# A helical minibinder against a coral dynein assembly factor

The starting design is a three-helix minibinder lying against a largely helical surface of dynein assembly factor 5, axonemal-like, from Paramuricea clavata.

Target: MAADLSCSEKETLSNILQGIQRDINCLSEDNKSTRKRAIEKISKELIKKKPPLNSGVLQECLESIIKPVLKIFSDPSEKCRELSIQIVLDASSYVQDMSAFLPYIIPTCVQRLGQQEIIETCEELRLLLLELLIALVEVCREKMVMYIDDLVKILQKTIADPFHHVKKVRC

Starting binder: SRREREARFVRKIAKLMRLLIEFVIESGSPRKREEIRAFIAEMAEAARRNRDDPRFARQIRTAIRRGEEVLDAAD

Predicted complex (target, then binder):
């Protein structure tokens, strides 16, 4: 299905990937406004496009960008974290096979929500990550069974201190 | 508001728990069923730790009851 893209769809895919390559590279920049703008441009090209991308084209795009986007889940900027989580959440409804990304997404969520200490200190982002996990279960169905231990661990940690506020970190 | 965030949090936890229970029941794994029951026990502990916020604690206990009903119906 995704591998059977038409010639027109392959051209669309190539143009999109070429057009966002700079933005992908900007995801590692020191300046948070640069990273934020890069995430916003990626979201615009992949998620907010009108008409919407074909699900197979979106699948191939996400395959190319999933790792750098998931790395931004731990970005020091709360807004960058929010935007990156939102891209993955929004894509989950439209990609051809979301289960292909579970081996990358689930470990990332365990790192953000399933640790001994509170890692994601923003309450709204903890809720957004839970919404992502719910979407993954609803879309991926039985493919989530192999991740049940990880999901239970995440739930255990998030219920322990649901509204913990971050203590200020002194530089 | 805080009450709205608490309600949203408990609803998302309860929904994820319910979905996981459905998959665990279909899988037929007693070990995975025990893991879900262990999580439910931890929710009960969370309700006890939050007894000074009775509305929030009650929301947690309601979610526990609904999860136990689904598990017990499958037994």
């Amino acid at each position: 299905m995704a591998a059977d893209l038409s010639c027109s769809e392959k051209e669309t895919l190539s143009n999109i990937l070429q057009g966002i390559q700079r933005d992908i590279n900007c995801l590692s920049e020191d300046n948070k406004s640069t990273r934020k703008r890069a995430i916003e441009k990626i979201s615009k090209e992949l998620i907010k496009k009108k008409p919407p991308l074909n699900s197979g084209v979106l699948q191939e795009c996400l395959e190319s960008i999933i790792k750098p986007v998931l790395k931004i889940f731990s970005d020091p900027s709360e807004k960058c974290r929010e935007l990156s989580i939102q891209i993955v959440l929004d894509a989950s409804s439209y990609v051809q096979d979301m289960s292909a990304f579970l081996p990358y997404i689930i470990p990332t969520c365990v790192q953000r929500l399933g640790q001994q200490e509170i890692i994601e200190t923003c309450e709204e982002l903890r809720l957004l990550l839970l919404e992502l996990l719910i979407a993954l279960v609803e879309v991926c169905r039985e493919k989530m069974v192999m991740y049940i231990d990880d999901l239970v661990k995440i739930l255990q940690k998030t219920i322990a201190d649901p509204f913990h506020h971050v203590k200020k970190v002194r530089c | 508001s805080r009450r709205e965030r608490e309600a949203r949090f408990v609803r998302k936890i309860a929904k994820l728990m319910r979905l996981l229970i459905e998959f665990v029941i279909e899988s037929g794994s007693p070990r995975k069923r025990e893991e879900i029951r262990a999580f439910i026990a931890e929710m009960a502990e969370a309700a006890r730790r939050n007894r000074d916020d009775p509305r929030f604690a009650r929301q947690i206990r309601t979610a526990i009851r609904r999860g136990e009903e689904v598990l017990d119906a499958a037994d």

Helix 1 sets nonpolar side chains against the target and flanks them with salt bridges to target glutamates. Helix 2 runs alongside, and helix 3 reaches a loop. Binder residues are numbered up to 75, and every residue above 100 belongs to the target. All structures and outcomes here are computed, and none has been tested experimentally.

## The loop and the helix 1 face

The first design is Glu6Lys/Ala46Val, at residues touching Phe163 and Ile159, respectively. Computed against the start, it is positive for binding and becomes the current lead. Both contacts persist. Valine may cover Ile159 better, and lysine may suit the acidic target, but their effects cannot be separated.

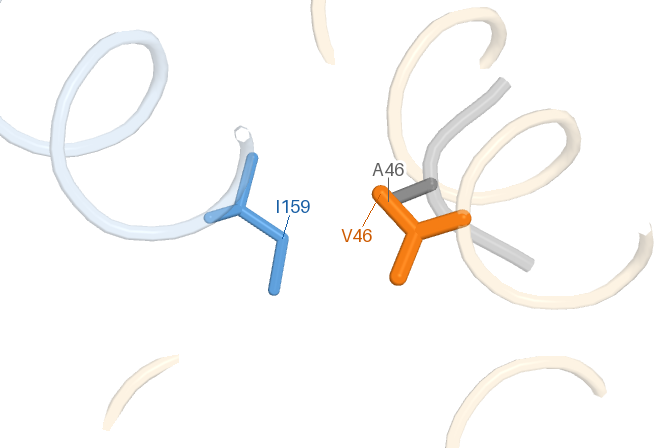
Ala46Val beside Ile159, with the old side chain gray, the new one orange and target residues blue. Dashes in these pictures mark polar contacts in a single prediction; the description keeps to bonds found in a majority of the models.

Next comes Phe9Trp/Arg31Lys/Glu42Ile. Phe9 meets Leu127, Leu130, Thr158 and Pro162, Arg31 pairs with Asp149, and Glu42 rests on Gln156. The binder's predicted hold loosens greatly. Trp9 adds Phe163 and Ile42 adds Ile159, but the Asp149 salt bridge and some contacts along helix 1 disappear. The larger ring may wedge that helix outward.

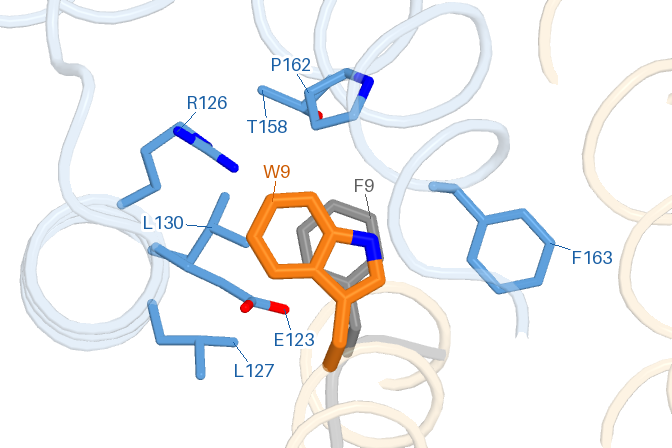
Phe9Trp among Leu127, Leu130, Thr158, Pro162 and Phe163.

In Ile13Leu/Lys15Leu, the original isoleucine touches Leu130, Leu155, Thr158 and Ile159, while the lysine lies across Ile134 and pairs with Glu138. Interaction is predicted to be disfavoured. Leu13 misses Leu130 and Thr158, and Leu15 cannot form the salt bridge, so either shape or charge could be responsible.

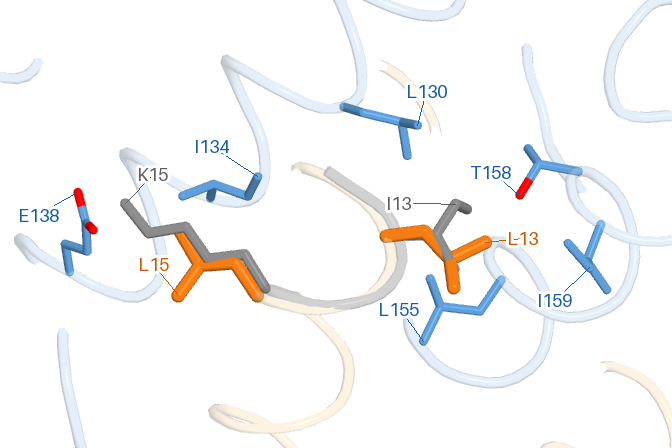
Ile13Leu and Lys15Leu with Leu130, Ile134, Glu138, Leu155, Thr158 and Ile159.

Arg5Lys/Phe56Ile changes an arginine that pairs with Glu123 and touches Glu124, and a ring that meets Phe163. It would seem to leave predicted affinity about where it was, and the lead stays. Lys5 keeps the salt bridge and Ile56 still reaches Phe163, which probably explains the tolerance.

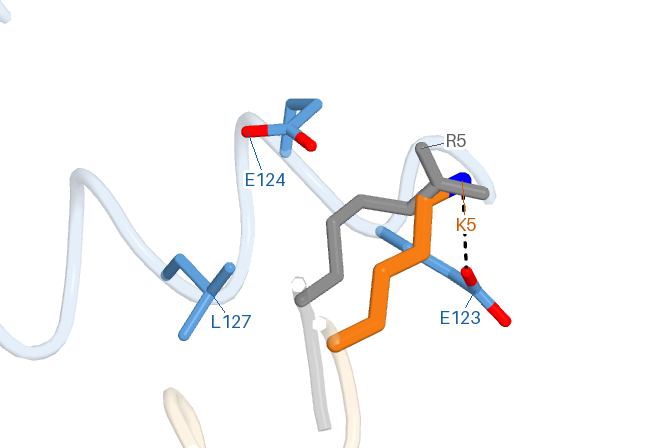
Arg5Lys near Glu123, Glu124 and Leu127.

Lys6Ile/Lys12Arg/Val24Ser spans helix 1: Lys6 touches Phe163, Lys12 lies along Leu130, Glu131 and Ile134, and Val24 covers Ile148. Predicted affinity declines sharply. The binder cannot be placed reliably, so there are no contacts to explain why.

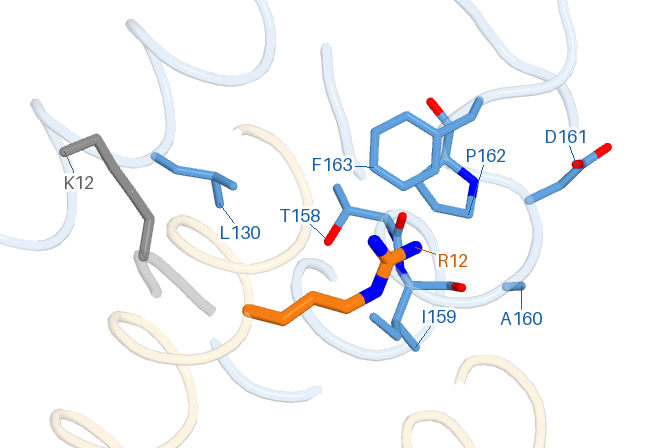
Lys12Arg, with the variant laid onto the earlier pose, shown with Leu130 and Thr158 through Phe163.

## The central patch and its margins

Leu16Val/Arg49Leu replaces a leucine seated against Leu133, Ile134 and Leu155, and an arginine that grazes Ala160. Computed against the current lead, it is negative for binding. Val16 loses Leu133, and Leu49 finds no lasting partner. Valine may be too short to fill this site.

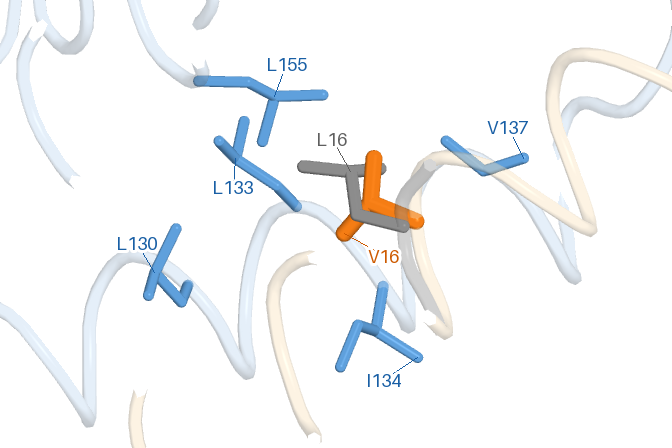
Leu16Val amid Leu130, Leu133, Ile134, Val137 and Leu155.

Lys12Val/Glu42Ile removes the charged residues lying against Leu130, Glu131 and Ile134 and against Gln156. The modelled hold loosens greatly. Val12 loses Glu131, Ile42 still meets Gln156, and Ile13 slips off Leu130 and Leu155. Long side chains with polar tips may suit these mixed surfaces better.

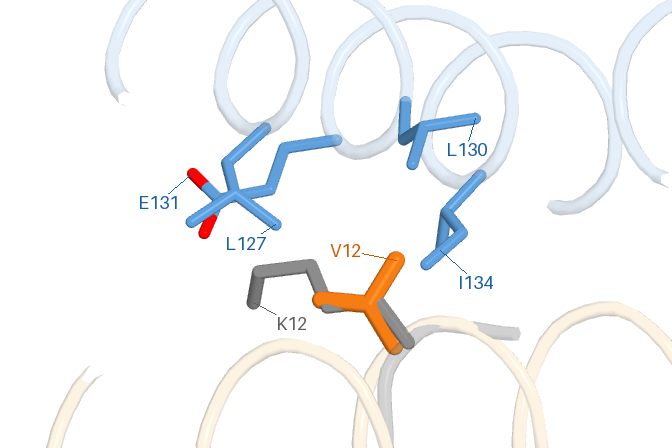
Lys12Val beside Leu127, Leu130, Glu131 and Ile134.

Lys15Ser alone alters the residue that crosses Ile134 to pair with Glu138. Interaction is predicted to be disfavoured. Serine only brushes Ile134 and forms no salt bridge. It is also a poor helix former, which may add to the cost.

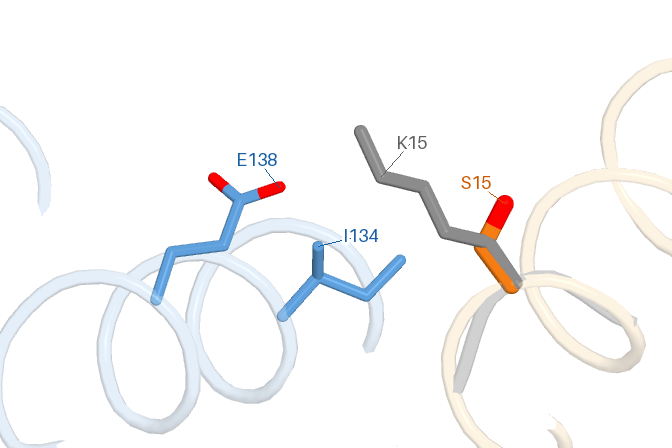
Lys15Ser near Ile134 and Glu138.

Arg5Gly/Leu20Gln/Glu42Gln changes the partners of Glu123 and Glu124, of Leu151 and of Gln156, respectively. Predicted affinity comes out far lower. No dependable binding arrangement emerges. A helix-weakening glycine or a polar amide facing Leu151 could contribute, though neither is isolated.

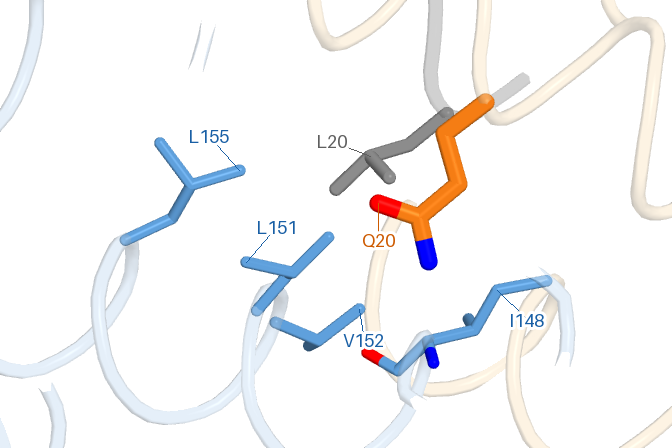
Leu20Gln, with the variant laid onto the earlier pose, near Ile148, Leu151, Val152 and Leu155.

In Val24Trp/Lys32Met/Met43Val, the first two original residues contact Ile148, and Met43 just reaches Ile159. Computed affinity declines steeply. Placement is again uncertain, so crowding by tryptophan near Ile148 is only a guess.

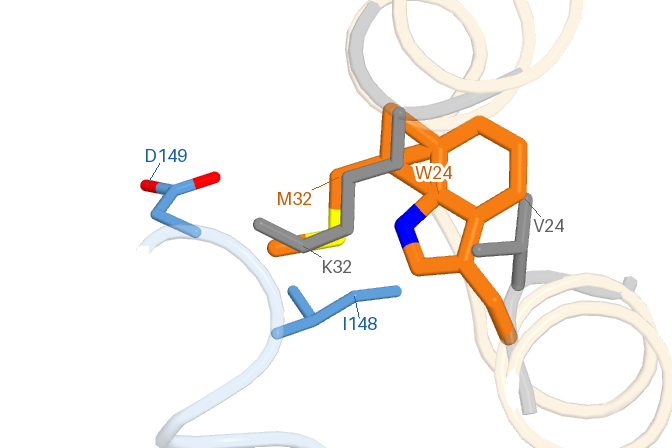
Lys32Met and Val24Trp beside Ile148 and Asp149.

Leu16Val/Arg31Tyr/Glu42Arg revisits the central leucine on Leu133, Ile134 and Leu155, along with the partners of Asp149 and Gln156. Computed against the lead, it is strongly negative for binding. Val16 merely skims Val137, Tyr31 has no stable contact, and Arg42 grazes Val152 and Gln156. Losing central packing and a salt bridge together may unsettle the interface.

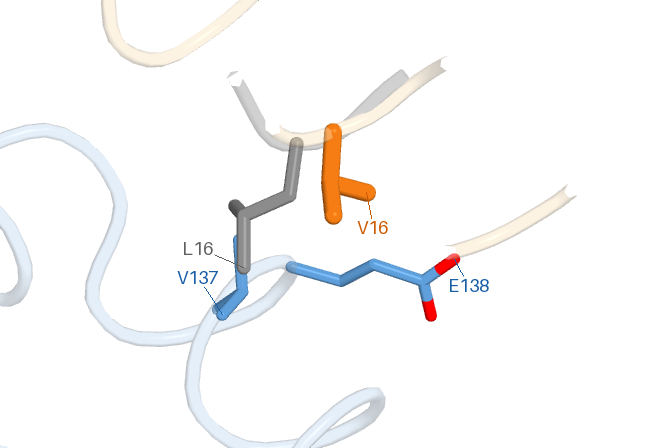
Leu16Val near Val137 and Glu138, with the old binder laid onto the new pose.

Ile13Val/Leu16Met/Glu35His changes both central residues that touch Leu155, plus a glutamate close to the like-charged Asp149. The predicted hold loosens. Met16 adds Val137 and His35 hydrogen-bonds to Asp149, but Val13 makes only glancing contact and Arg31 loses its salt bridge. These losses plausibly outweigh the gains.

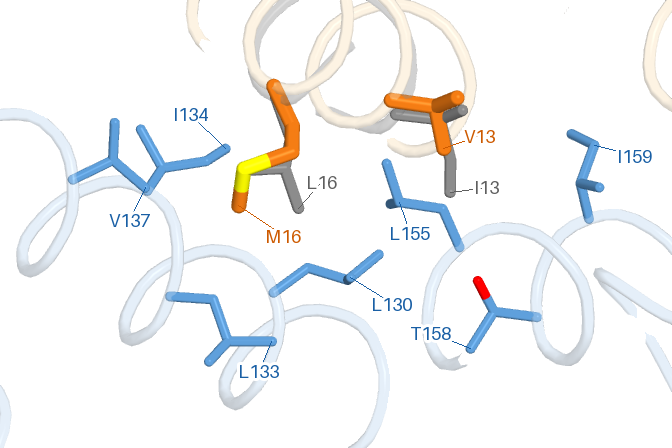
Leu16Met and Ile13Val with Leu130, Leu133, Ile134, Val137, Leu155, Thr158 and Ile159.

## The two ends of helix 1

Phe9Leu alone replaces the ring set among Leu127, Leu130, Thr158 and Pro162. Interaction is predicted to be favoured, and this design becomes the current lead. Leu9 retains only Leu127 and Pro162, while Lys12 gains Leu127 and Glu35 gains Val152. The smaller side chain may let the binder settle more comfortably.

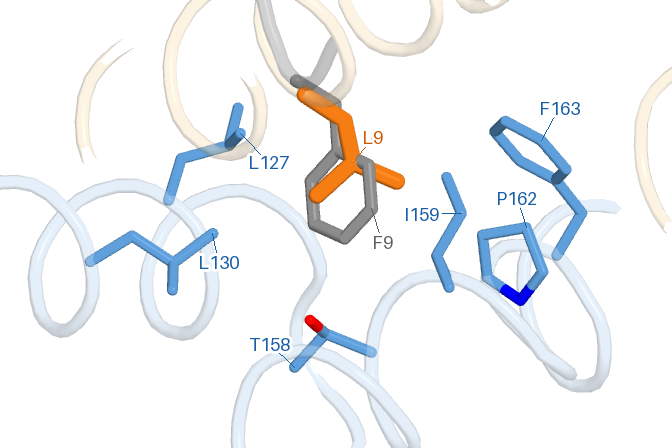
Phe9Leu among Leu127, Leu130, Thr158, Ile159, Pro162 and Phe163.

Phe23Val/Ser27Ala/Glu35Arg involves a ring against Val137 and Arg141, a serine with no regular partner, and the glutamate beside Asp149 and Val152. It would seem to leave predicted affinity higher, and all three edits are carried forward. Val23 and Ala27 both reach Val145, and Leu20 gains Val137 and Ile148. Arg35 hydrogen-bonds to Gln156, although Arg31 loses Asp149. Closer packing and relief of charge repulsion may both help.

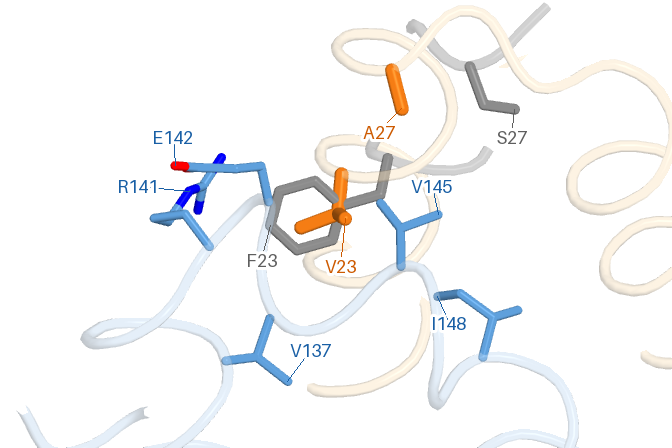
Phe23Val and Ser27Ala near Val137, Arg141, Glu142, Val145 and Ile148.

Lys15Ala/Glu22Met/Glu26Asp changes the lysine paired with Glu138 and the glutamates paired with Arg141. Predicted affinity holds roughly steady, and the lead stays. These salt bridges all vanish, so the contacts do not explain the result. The pairs may be dispensable in this background, and alanine suits a helix better than the serine tried earlier.

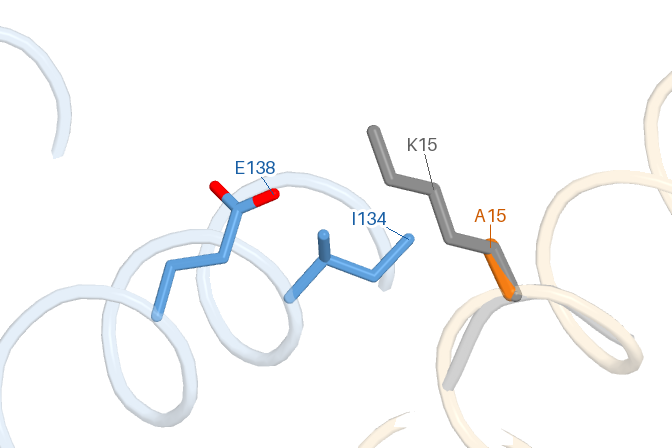
Lys15Ala near Ile134 and Glu138.

In Lys12Arg/Leu20Lys/Glu26Tyr, Lys12 starts against Leu127, Leu130 and Ile134, Leu20 against Val137, Ile148 and Leu151, and Glu26 paired with Arg141. Computed against the lead, the design is strongly negative for binding. The binder shifts position: Arg12 and Tyr26 lack stable contacts, and Lys20 hydrogen-bonds to the backbone of Thr158 and Asp161. The nonpolar site of Leu20 probably accommodates a charge poorly.

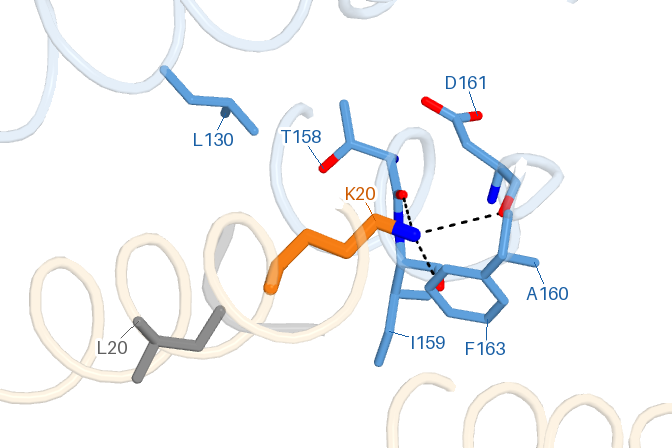
Leu20Lys near Leu130, Thr158 through Asp161 and Phe163, with the old binder laid onto the new pose.

## What the target wants

The best design carries Glu6Lys/Phe9Leu/Phe23Val/Ser27Ala/Glu35Arg/Ala46Val. Its interface is modelled with confidence, and its predicted binding is far better than that of the start.

Final binder: SRRERKARLVRKIAKLMRLLIEVVIEAGSPRKRERIRAFIAEMAEVARRNRDDPRFARQIRTAIRRGEEVLDAAD

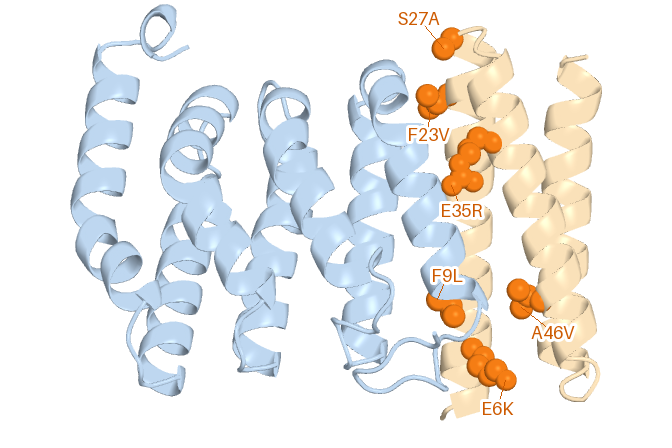
The whole final complex, with the target pale blue, the binder pale orange and side chains that differ from the start as orange spheres.

The predictions favor a stripe of moderately sized aliphatic side chains on helix 1. Leu9 fits between Leu127 and Pro162, Ile13 and Leu16 cover the patch around Leu155, and Leu20 meets Val137, Ile148 and Leu151. Small residues at 23, 24 and 27 suit Val145 and Ile148, while Phe39 and Val46 on helix 2 cover Ile159.

At the margins, they favor a positive charge at binder position 5 facing Glu123, lysine at 12, and Arg35 and Glu42 beside Gln156. The salt bridges from positions 15, 22 and 26 appear optional in the best design.

The changes to avoid are tryptophan at 9 or 24, valine at 13 or 16, serine at 15, polar or charged residues at 20, and replacement of Lys12 or Glu42. Except for serine at 15, these were tested only alongside other edits, so each warning is an inference.